# Varying a minibinder against an FDX-ACB domain

The target is the FDX-ACB domain of the phenylalanine--tRNA ligase beta subunit from Bacteroides fragilis.

Target sequence: SKFPAVKRDLALLLDKKVQFAEIEKIAYETEKKLLKEVSLFDVYEGKNLEAGKKSYAVSFLLQDESQTLNDKMIDKIMSKLVKNLEDKLGAKLR

Starting binder: NKELDGKYPRVTIEIRNDGLILRVPALNPSPAVTAEFKEDLAEVAKLKDIKLLKKAFKKYGFINIEVEKPDEHTLIFTAYKKQ

The predicted pose of the binder on its target:
Amino acid sequence: SKFPAVKRDLALLLDKKVQFAEIEKIAYETEKKLLKEVSLFDVYEGKNLEAGKKSYAVSFLLQDESQTLNDKMIDKIMSKLVKNLEDKLGAKLR
Amino acid sequence: NKELDGKYPRVTIEIRNDGLILRVPALNPSPAVTAEFKEDLAEVAKLKDIKLLKKAFKKYGFINIEVEKPDEHTLIFTAYKKQ
């Protein structure tokens, strides 16, 4: 692509039963055009987390084939992603 | 491994026992490391058994699985995905 891709990461606190596939499905449904990839890169289950919880570090690759994404556009997409993950999966930002 | 490097995707995965269970370095996105594999591997990692971890890699089509233990808390796996 002519325009740069942008990577943004979220640290999500999740119930242990939540699967990454659920996060992927919601993410792609939330942003069908500009979201190019969702990757799980860290899994945390350390004792500093509330019982029954885990933390996933998830990376979101955003790209527009027609323009360079600016911070306001990126922030809007990320806010929508977080809201839907919170609403549908009970995810919380860490 | 020179024979495999040009033929199959090579992956590196870090597994730790100090809270960080799994890290997959994202040098370039690789379809060889699926979300299903990552989650299954993270669950197997809790058992702290290298043989079971190698078995999980084999289940997902990886070959030439090598492990290094750079410190007491860290395992580094390198493997090739044979289609």

Every structure here, and every verdict on whether a change helps, harms or preserves binding, is computed rather than measured.

## 1. Positions 22, 24 and 38

The binder's Leu22 and Val24 form backbone hydrogen bonds with target Val43 and Phe41, while its Lys38 touches target Leu40 and bonds to that backbone. With phenylalanine in place of Leu22, isoleucine in place of Val24 and valine in place of Lys38, how does binding compare?

It is predicted to be comparable, so the start remains the running best. The new side chains meet the same partners, trading hydrogen bonds for nonpolar contact, and binder Gly19 gains a backbone bond to target Gly46. Gains and losses may cancel.

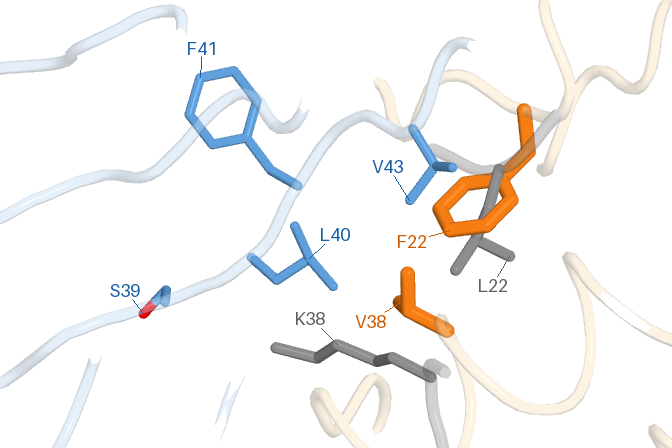
Phenylalanine in place of Leu22 and valine in place of Lys38, old side chains gray and new orange, with target Leu40, Phe41 and Val43 in blue. The close-ups each come from a single predicted structure, whose polar contacts are dashed; some don't hold up in repeat predictions, and the text doesn't count them.

## 2. Position 19

Binder Gly19, in a loop, pairs with the backbone of target Glu45. Can we put aspartate in place of Gly19 without losing binding?

Yes, predicted binding holds steady. Aspartate keeps that bond and touches target Gly46, while binder Arg23 and Ala26 reach target Tyr44 and Phe41. The change is not kept.

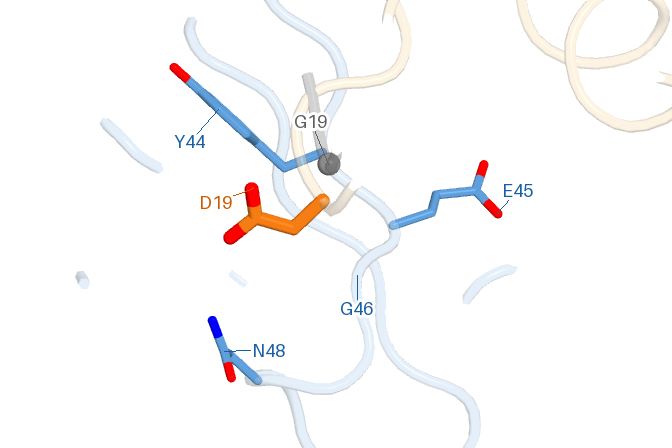
Aspartate in place of Gly19, near target Tyr44, Glu45 and Gly46.

## 3. Positions 23, 42 and 43

Binder Arg23 forms a salt bridge with target Asp42; the binder's Ala42 touches target Val43, and its Glu43 lies near the like-charged target Glu45. Would methionine in place of Arg23, leucine in place of Ala42 and lysine in place of Glu43 impair recognition?

Yes, severely, by prediction, and no reliable complex emerges. The lost salt bridge or crowding by leucine could be responsible, but the changes cannot be separated.

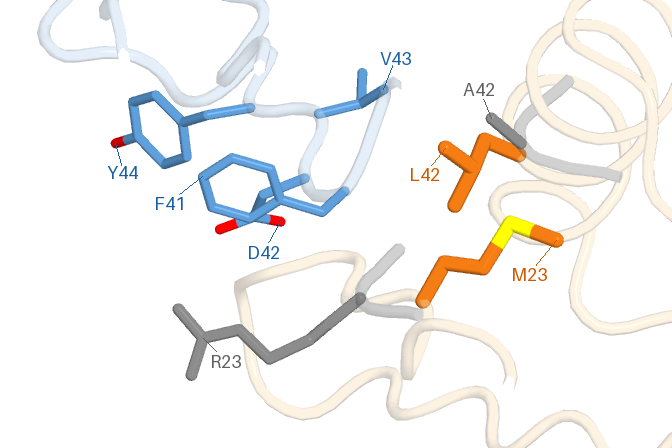
Methionine in place of Arg23 and leucine in place of Ala42, near target Asp42 and Val43.

## 4. Position 25

Pro25, in the binder's second strand, has no lasting target contact. Could threonine in place of Pro25 boost binding?

No, modelled binding stays level, and proline remains. Threonine hydrogen-bonds to target Asp42, perhaps only replacing a bond to water.

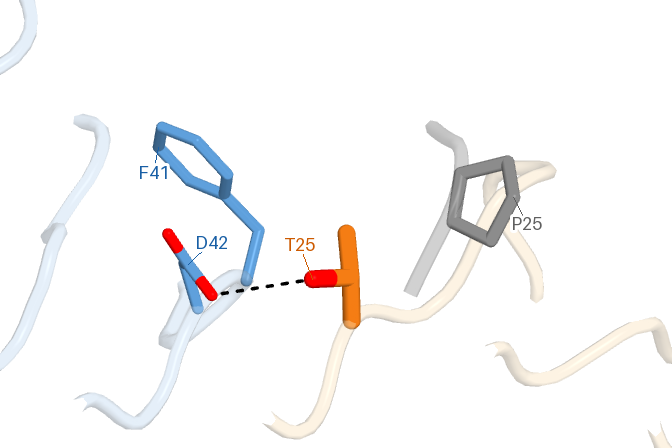
Threonine in place of Pro25, near target Phe41 and Asp42.

## 5. Positions 19, 21 and 38

Binder Gly19 and Lys38 engage target Glu45 and Leu40; binder Ile21 pairs with target Val43 and touches Glu45. Does binding improve with valine in place of Gly19, phenylalanine in place of Ile21 and tyrosine in place of Lys38?

No, computed binding falls steeply, and the binder's placement becomes uncertain. Each change adds bulk, which may obstruct the fit.

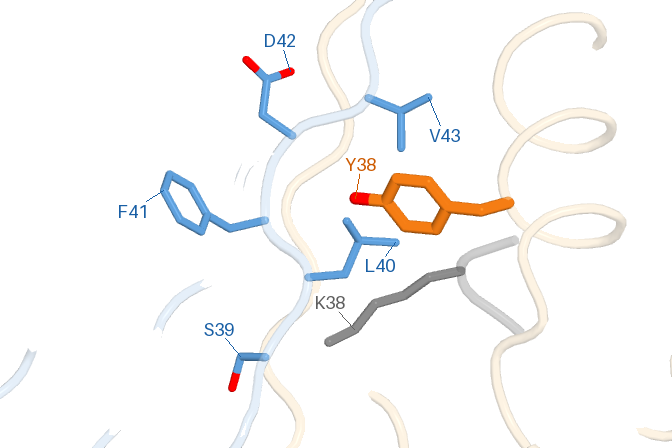
Tyrosine in place of Lys38, near target Leu40, Phe41 and Val43.

## 6. Position 21

Binder Ile21 offers its backbone to target Val43 and its side chain to Glu45. With only glycine in place of Ile21, how does the design compare?

It is predicted to bind worse, with no dependable bound structure. Glycine removes the side chain and probably loosens the strand in this setting.

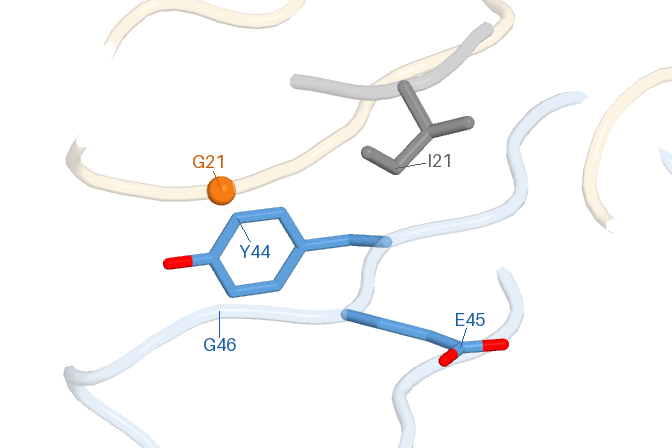
Glycine in place of Ile21, near target Tyr44, Glu45 and Gly46.

## 7. Positions 19, 29 and 35

In the binder, Gly19 bonds to target Glu45, loop residue Pro29 has no regular partner, and Ala35 in the first helix touches target Phe20. Can we safely put leucine in place of Gly19, histidine in place of Pro29 and valine in place of Ala35?

No, binding is expected to drop sharply, leaving no trustworthy contacts. As in design 5, position 19 becomes hydrophobic, though neither design isolates that change.

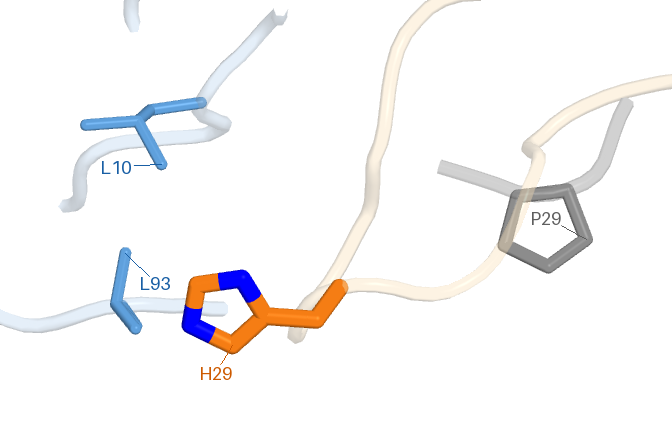
Histidine in place of Pro29, with target Leu10 and Leu93.

## 8. Positions 1, 5 and 20

Among the binder's loop residues, Asn1 and Asp5 lack steady target contacts, while Leu20 rests against target Asp42. Is it true that glutamine in place of Asn1, glutamate in place of Asp5 and glutamate in place of Leu20 would impair recognition?

True: predicted recognition suffers greatly, and the complex is poorly defined. A new carboxylate beside target Asp42 might be repelled, although the other changes could contribute.

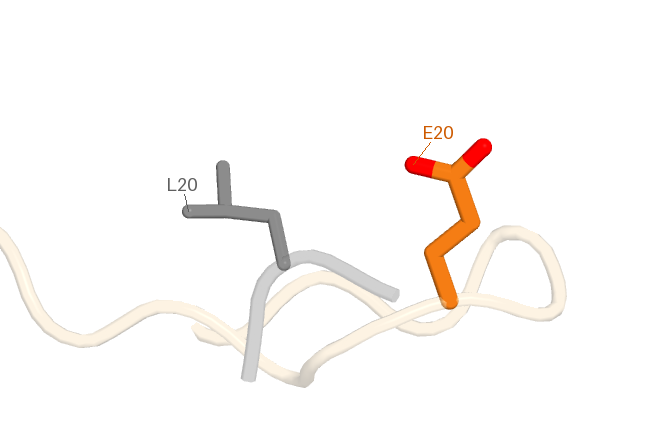
Glutamate in place of Leu20, with no target residue near enough to draw.

## 9. Position 60

Tyr60, in the binder's second helix, makes no persistent target contact. Could phenylalanine in place of Tyr60 strengthen binding?

No, modelled binding is far weaker, with no settled arrangement. The contacts do not explain this; perhaps the hydroxyl supports the binder's own fold.

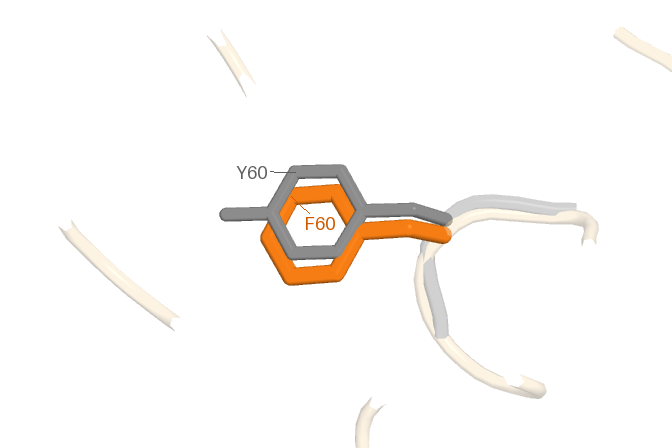
Phenylalanine in place of Tyr60, with no target residue in range.

## 10. Positions 19, 21 and 47

Binder Gly19 and Ile21 pair with target Glu45 and Val43, whereas binder Leu47, in the first helix, has no stable partner. Is binding improved by aspartate in place of Gly19, glycine in place of Ile21 and glutamate in place of Leu47?

No, it is computed to be on a par, and none is kept. Asp19 grazes target Lys47, and Gly21 brushes target Tyr44 through Gly46. Binder Arg23 loses its salt bridge, but Leu20 and Ala26 gain backbone bonds to target Tyr44 and Phe41, which may offset the glycine's cost in design 6.

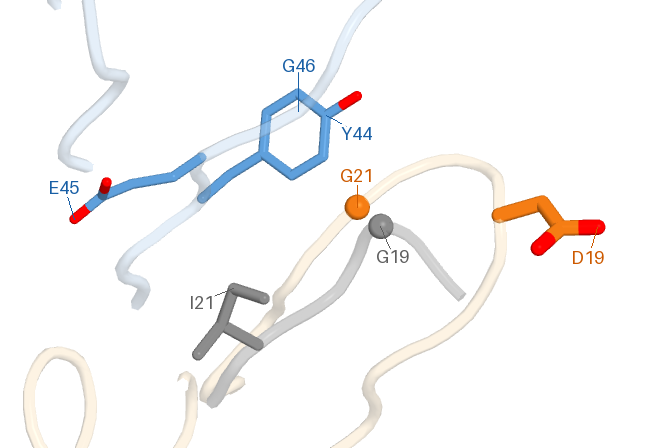
Glycine in place of Ile21 and aspartate in place of Gly19, near target Tyr44, Glu45 and Gly46.

## 11. Positions 19, 25 and 38

Binder Gly19 and Lys38 bond to target Glu45 and Leu40, and binder Pro25 is unengaged. With aspartate in place of Gly19, threonine in place of Pro25 and leucine in place of Lys38, how does binding compare?

It is predicted to be far better, and this becomes the running best. Asp19 touches target Gly46 and bonds to the backbone of target Lys47, Thr25 finds no steady partner, and Leu38 lies against target Leu40.

Leucine plausibly suits that nonpolar neighbour better than lysine does. The other changes were each neutral alone, but leucine is untested alone, so credit belongs to the combination.

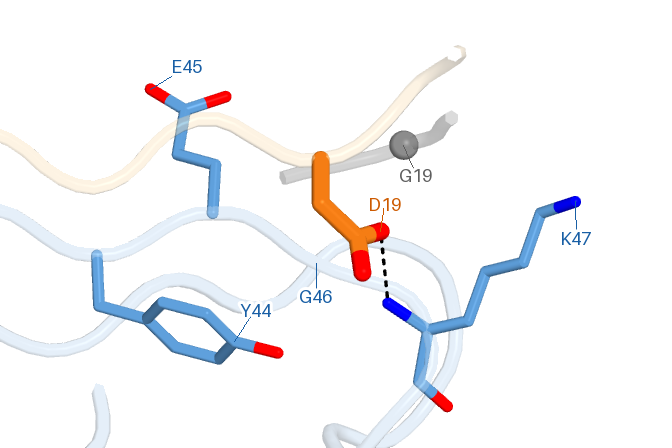
Aspartate in place of Gly19, near target Gly46 and Lys47.

## 12. Position 18

The binder's loop residue Asp18 only skims target Glu45. Can we put proline in place of Asp18 without sacrificing binding?

Yes, a large improvement is predicted, and proline is carried forward. It has no lasting target contact itself, but binder Arg23 now leans on target Tyr44, and Thr25 touches and hydrogen-bonds to target Asp42. Binder Asp19 loses its bond to target Lys47. Proline may stiffen the loop favorably, and removing a negative charge near target Glu45 could also help.

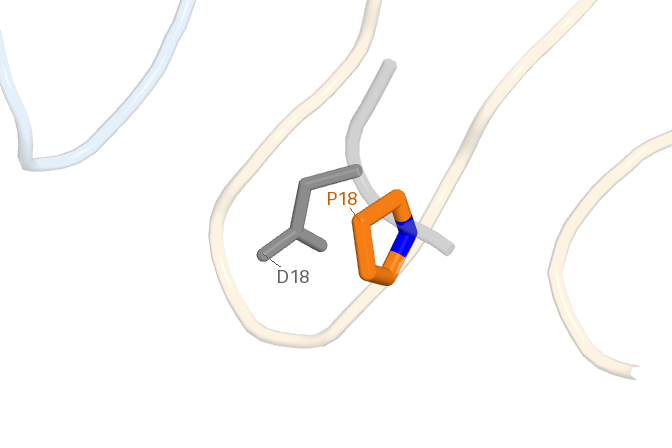
Proline in place of Asp18, with no target residue close enough to show.

## 13. Position 35

Binder Ala35 now sits against target Phe20 and Leu40. Would tyrosine in place of Ala35 impair recognition?

Probably, according to the prediction. Tyrosine keeps those partners and adds target Ala21, while binder Ile21 reaches target Lys47. Added contacts do not explain a decline, though the ring might disturb how the helix sits.

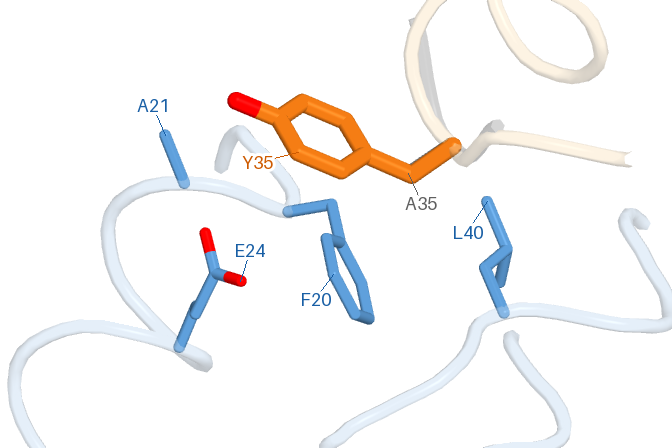
Tyrosine in place of Ala35, near target Phe20, Ala21 and Leu40.

## 14. Positions 20, 22 and 24

In the running best, the strand pairing has slid by two residues from the start: binder Leu20, Leu22 and Val24 now bond to the backbones of target Lys47, Glu45 and Val43. Could aspartate in place of Leu20, phenylalanine in place of Leu22 and isoleucine in place of Val24 boost binding?

No, modelled binding is probably reduced. The backbone bonds survive, Asp20 adds a salt bridge to target Lys47, and Phe22 touches target Glu45, so the contacts leave the cause unclear.

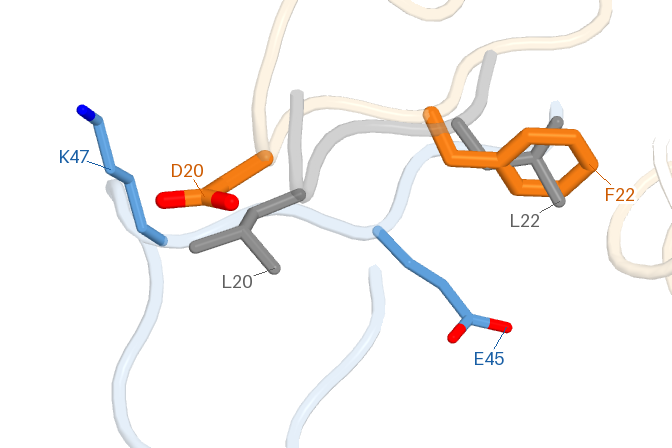
Aspartate in place of Leu20 and phenylalanine in place of Leu22, near target Glu45 and Lys47.

## 15. Position 20

Binder Leu20 both touches and pairs with target Lys47. Does glutamate in place of Leu20 improve on the running best?

Yes, predicted binding improves, and the change is kept. Glutamate preserves the same contacts without a steady salt bridge. Its charge may suit the surroundings of target Lys47, whereas in design 8 this position started beside target Asp42. Since the aspartate in design 14 brought no gain, side-chain length or the accompanying changes may matter too.

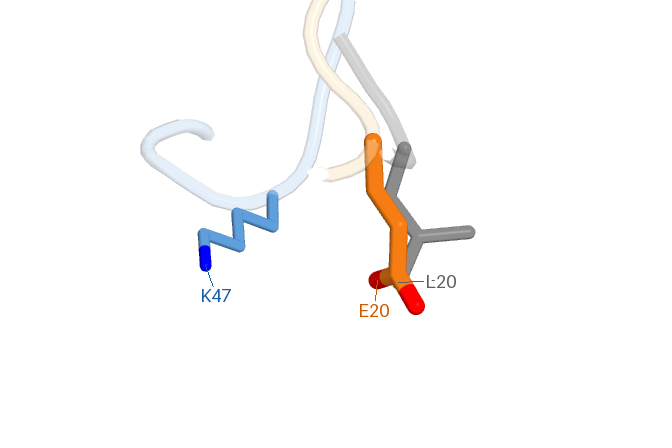
Glutamate in place of Leu20, beside target Lys47.

## 16. Positions 21, 39 and 46

In the binder, Ile21 now touches target Tyr44, Glu39 hydrogen-bonds to target Tyr56 and the Phe20 backbone, and Lys46 forms a salt bridge with target Glu45. How does binding compare with asparagine in place of Ile21, isoleucine in place of Glu39 and asparagine in place of Lys46?

It is computed to be similar, so the running best stands. Asn21 hydrogen-bonds to target Tyr44 and the backbones of Lys47 and Asn48, while Ile39 meets target Leu40 and Tyr56. These gains may balance the lost glutamate bonds and salt bridge, along with binder Arg23 nearing the like-charged target Arg94.

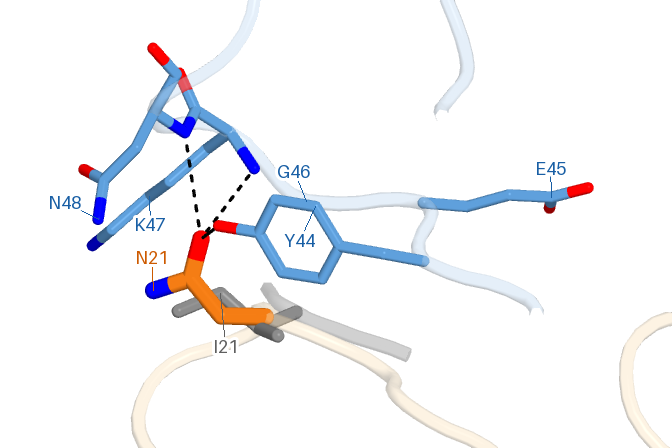
Asparagine in place of Ile21, near target Tyr44, Lys47 and Asn48.

## 17. Position 23

Binder Arg23 forms a salt bridge with target Asp42 and lies along Tyr44. Can we put asparagine in place of Arg23 without a loss?

Yes, binding is expected to hold, though arginine stays. Asparagine hydrogen-bonds to target Asp42 and the Val43 backbone while still touching Tyr44, suggesting that neutral bonds can substitute for the charge pair.

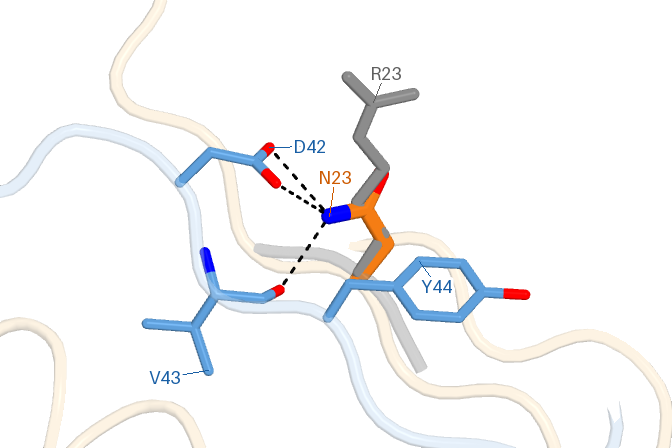
Asparagine in place of Arg23, near target Asp42, Val43 and Tyr44.

## 18. Position 10

Arg10, in the binder's first strand, has no consistent target contact. Is it true that lysine in place of Arg10 would harm recognition?

No, predicted recognition is steady, and the change is set aside. Lysine keeps the charge and likewise stays out of the interface, which likely explains the tolerance.

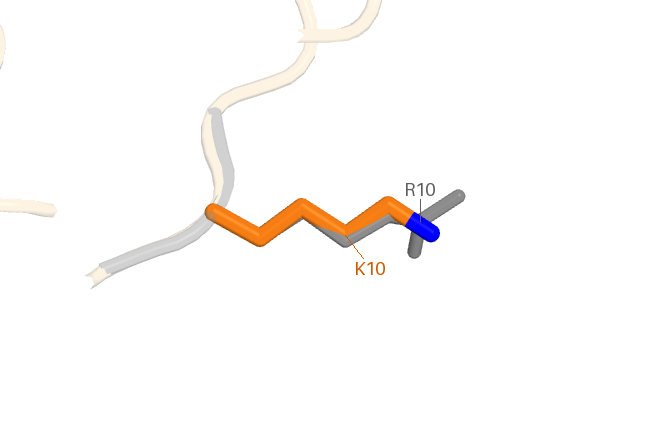
Lysine in place of Arg10, with no target residue nearby.

## 19. Position 24

Binder Val24 pairs with target Val43 in the middle of the binding strand. Could lysine in place of Val24 boost binding?

No, computed binding is far worse, and no credible complex forms. A long, charged side chain may disrupt nonpolar packing around the strand, whereas both designs with isoleucine here retained an interface.

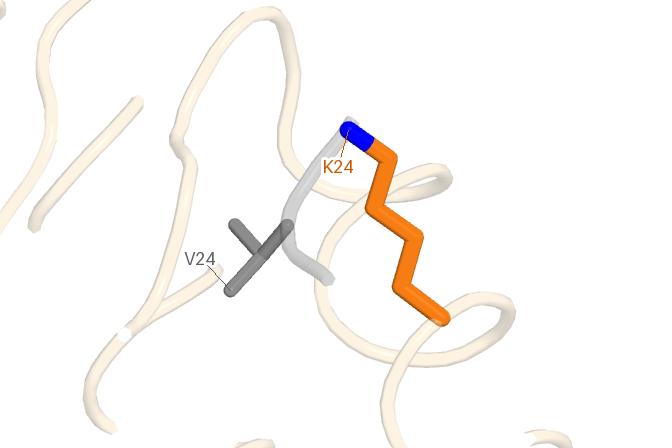
Lysine in place of Val24, with no target residue within drawing distance.

## What this target wants

The overall best is design 15, predicted to bind far better than the start. It carries proline in place of Asp18, aspartate in place of Gly19, glutamate in place of Leu20, threonine in place of Pro25 and leucine in place of Lys38.

Final binder: NKELDGKYPRVTIEIRNPDEILRVTALNPSPAVTAEFLEDLAEVAKLKDIKLLKKAFKKYGFINIEVEKPDEHTLIFTAYKKQ

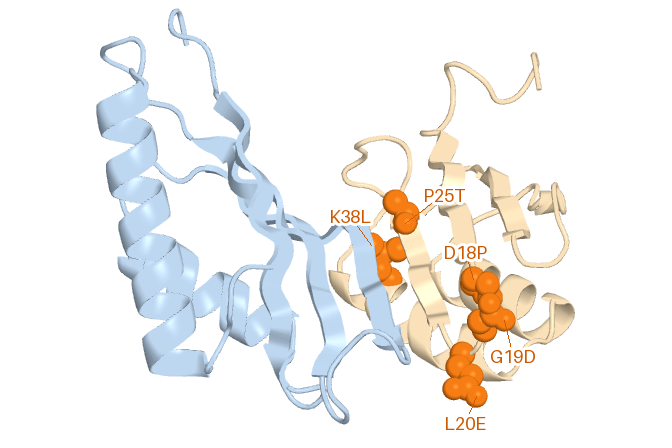
The final complex, target pale blue and binder pale orange, with side chains that differ from the start as orange spheres.

The predictions favor a binder strand running alongside the target's, with binder positions 20, 22, 24 and 26 making backbone bonds to target Lys47, Glu45, Val43 and Phe41. On the binder, they favor proline at 18, glutamate at 20 once it faces target Lys47, a branched nonpolar residue at 24, and a hydrogen-bond donor at 23 for target Asp42. Asp19 and Thr25 have support only in combination with Leu38.

The binder's first helix covers target Phe20, Leu40, Phe41 and Val43, with small alanines at 35 and 42 and leucine at 38. Its Glu39 and Lys46 add polar contacts that appear replaceable alongside asparagine at 21.

The predictions argue against lysine at binder position 24, glycine alone at 21, removing the Tyr60 hydroxyl, and probably a large ring at 35. Hydrophobic residues at 19 and extra bulk at 42 are also suspect, though seen only with other changes.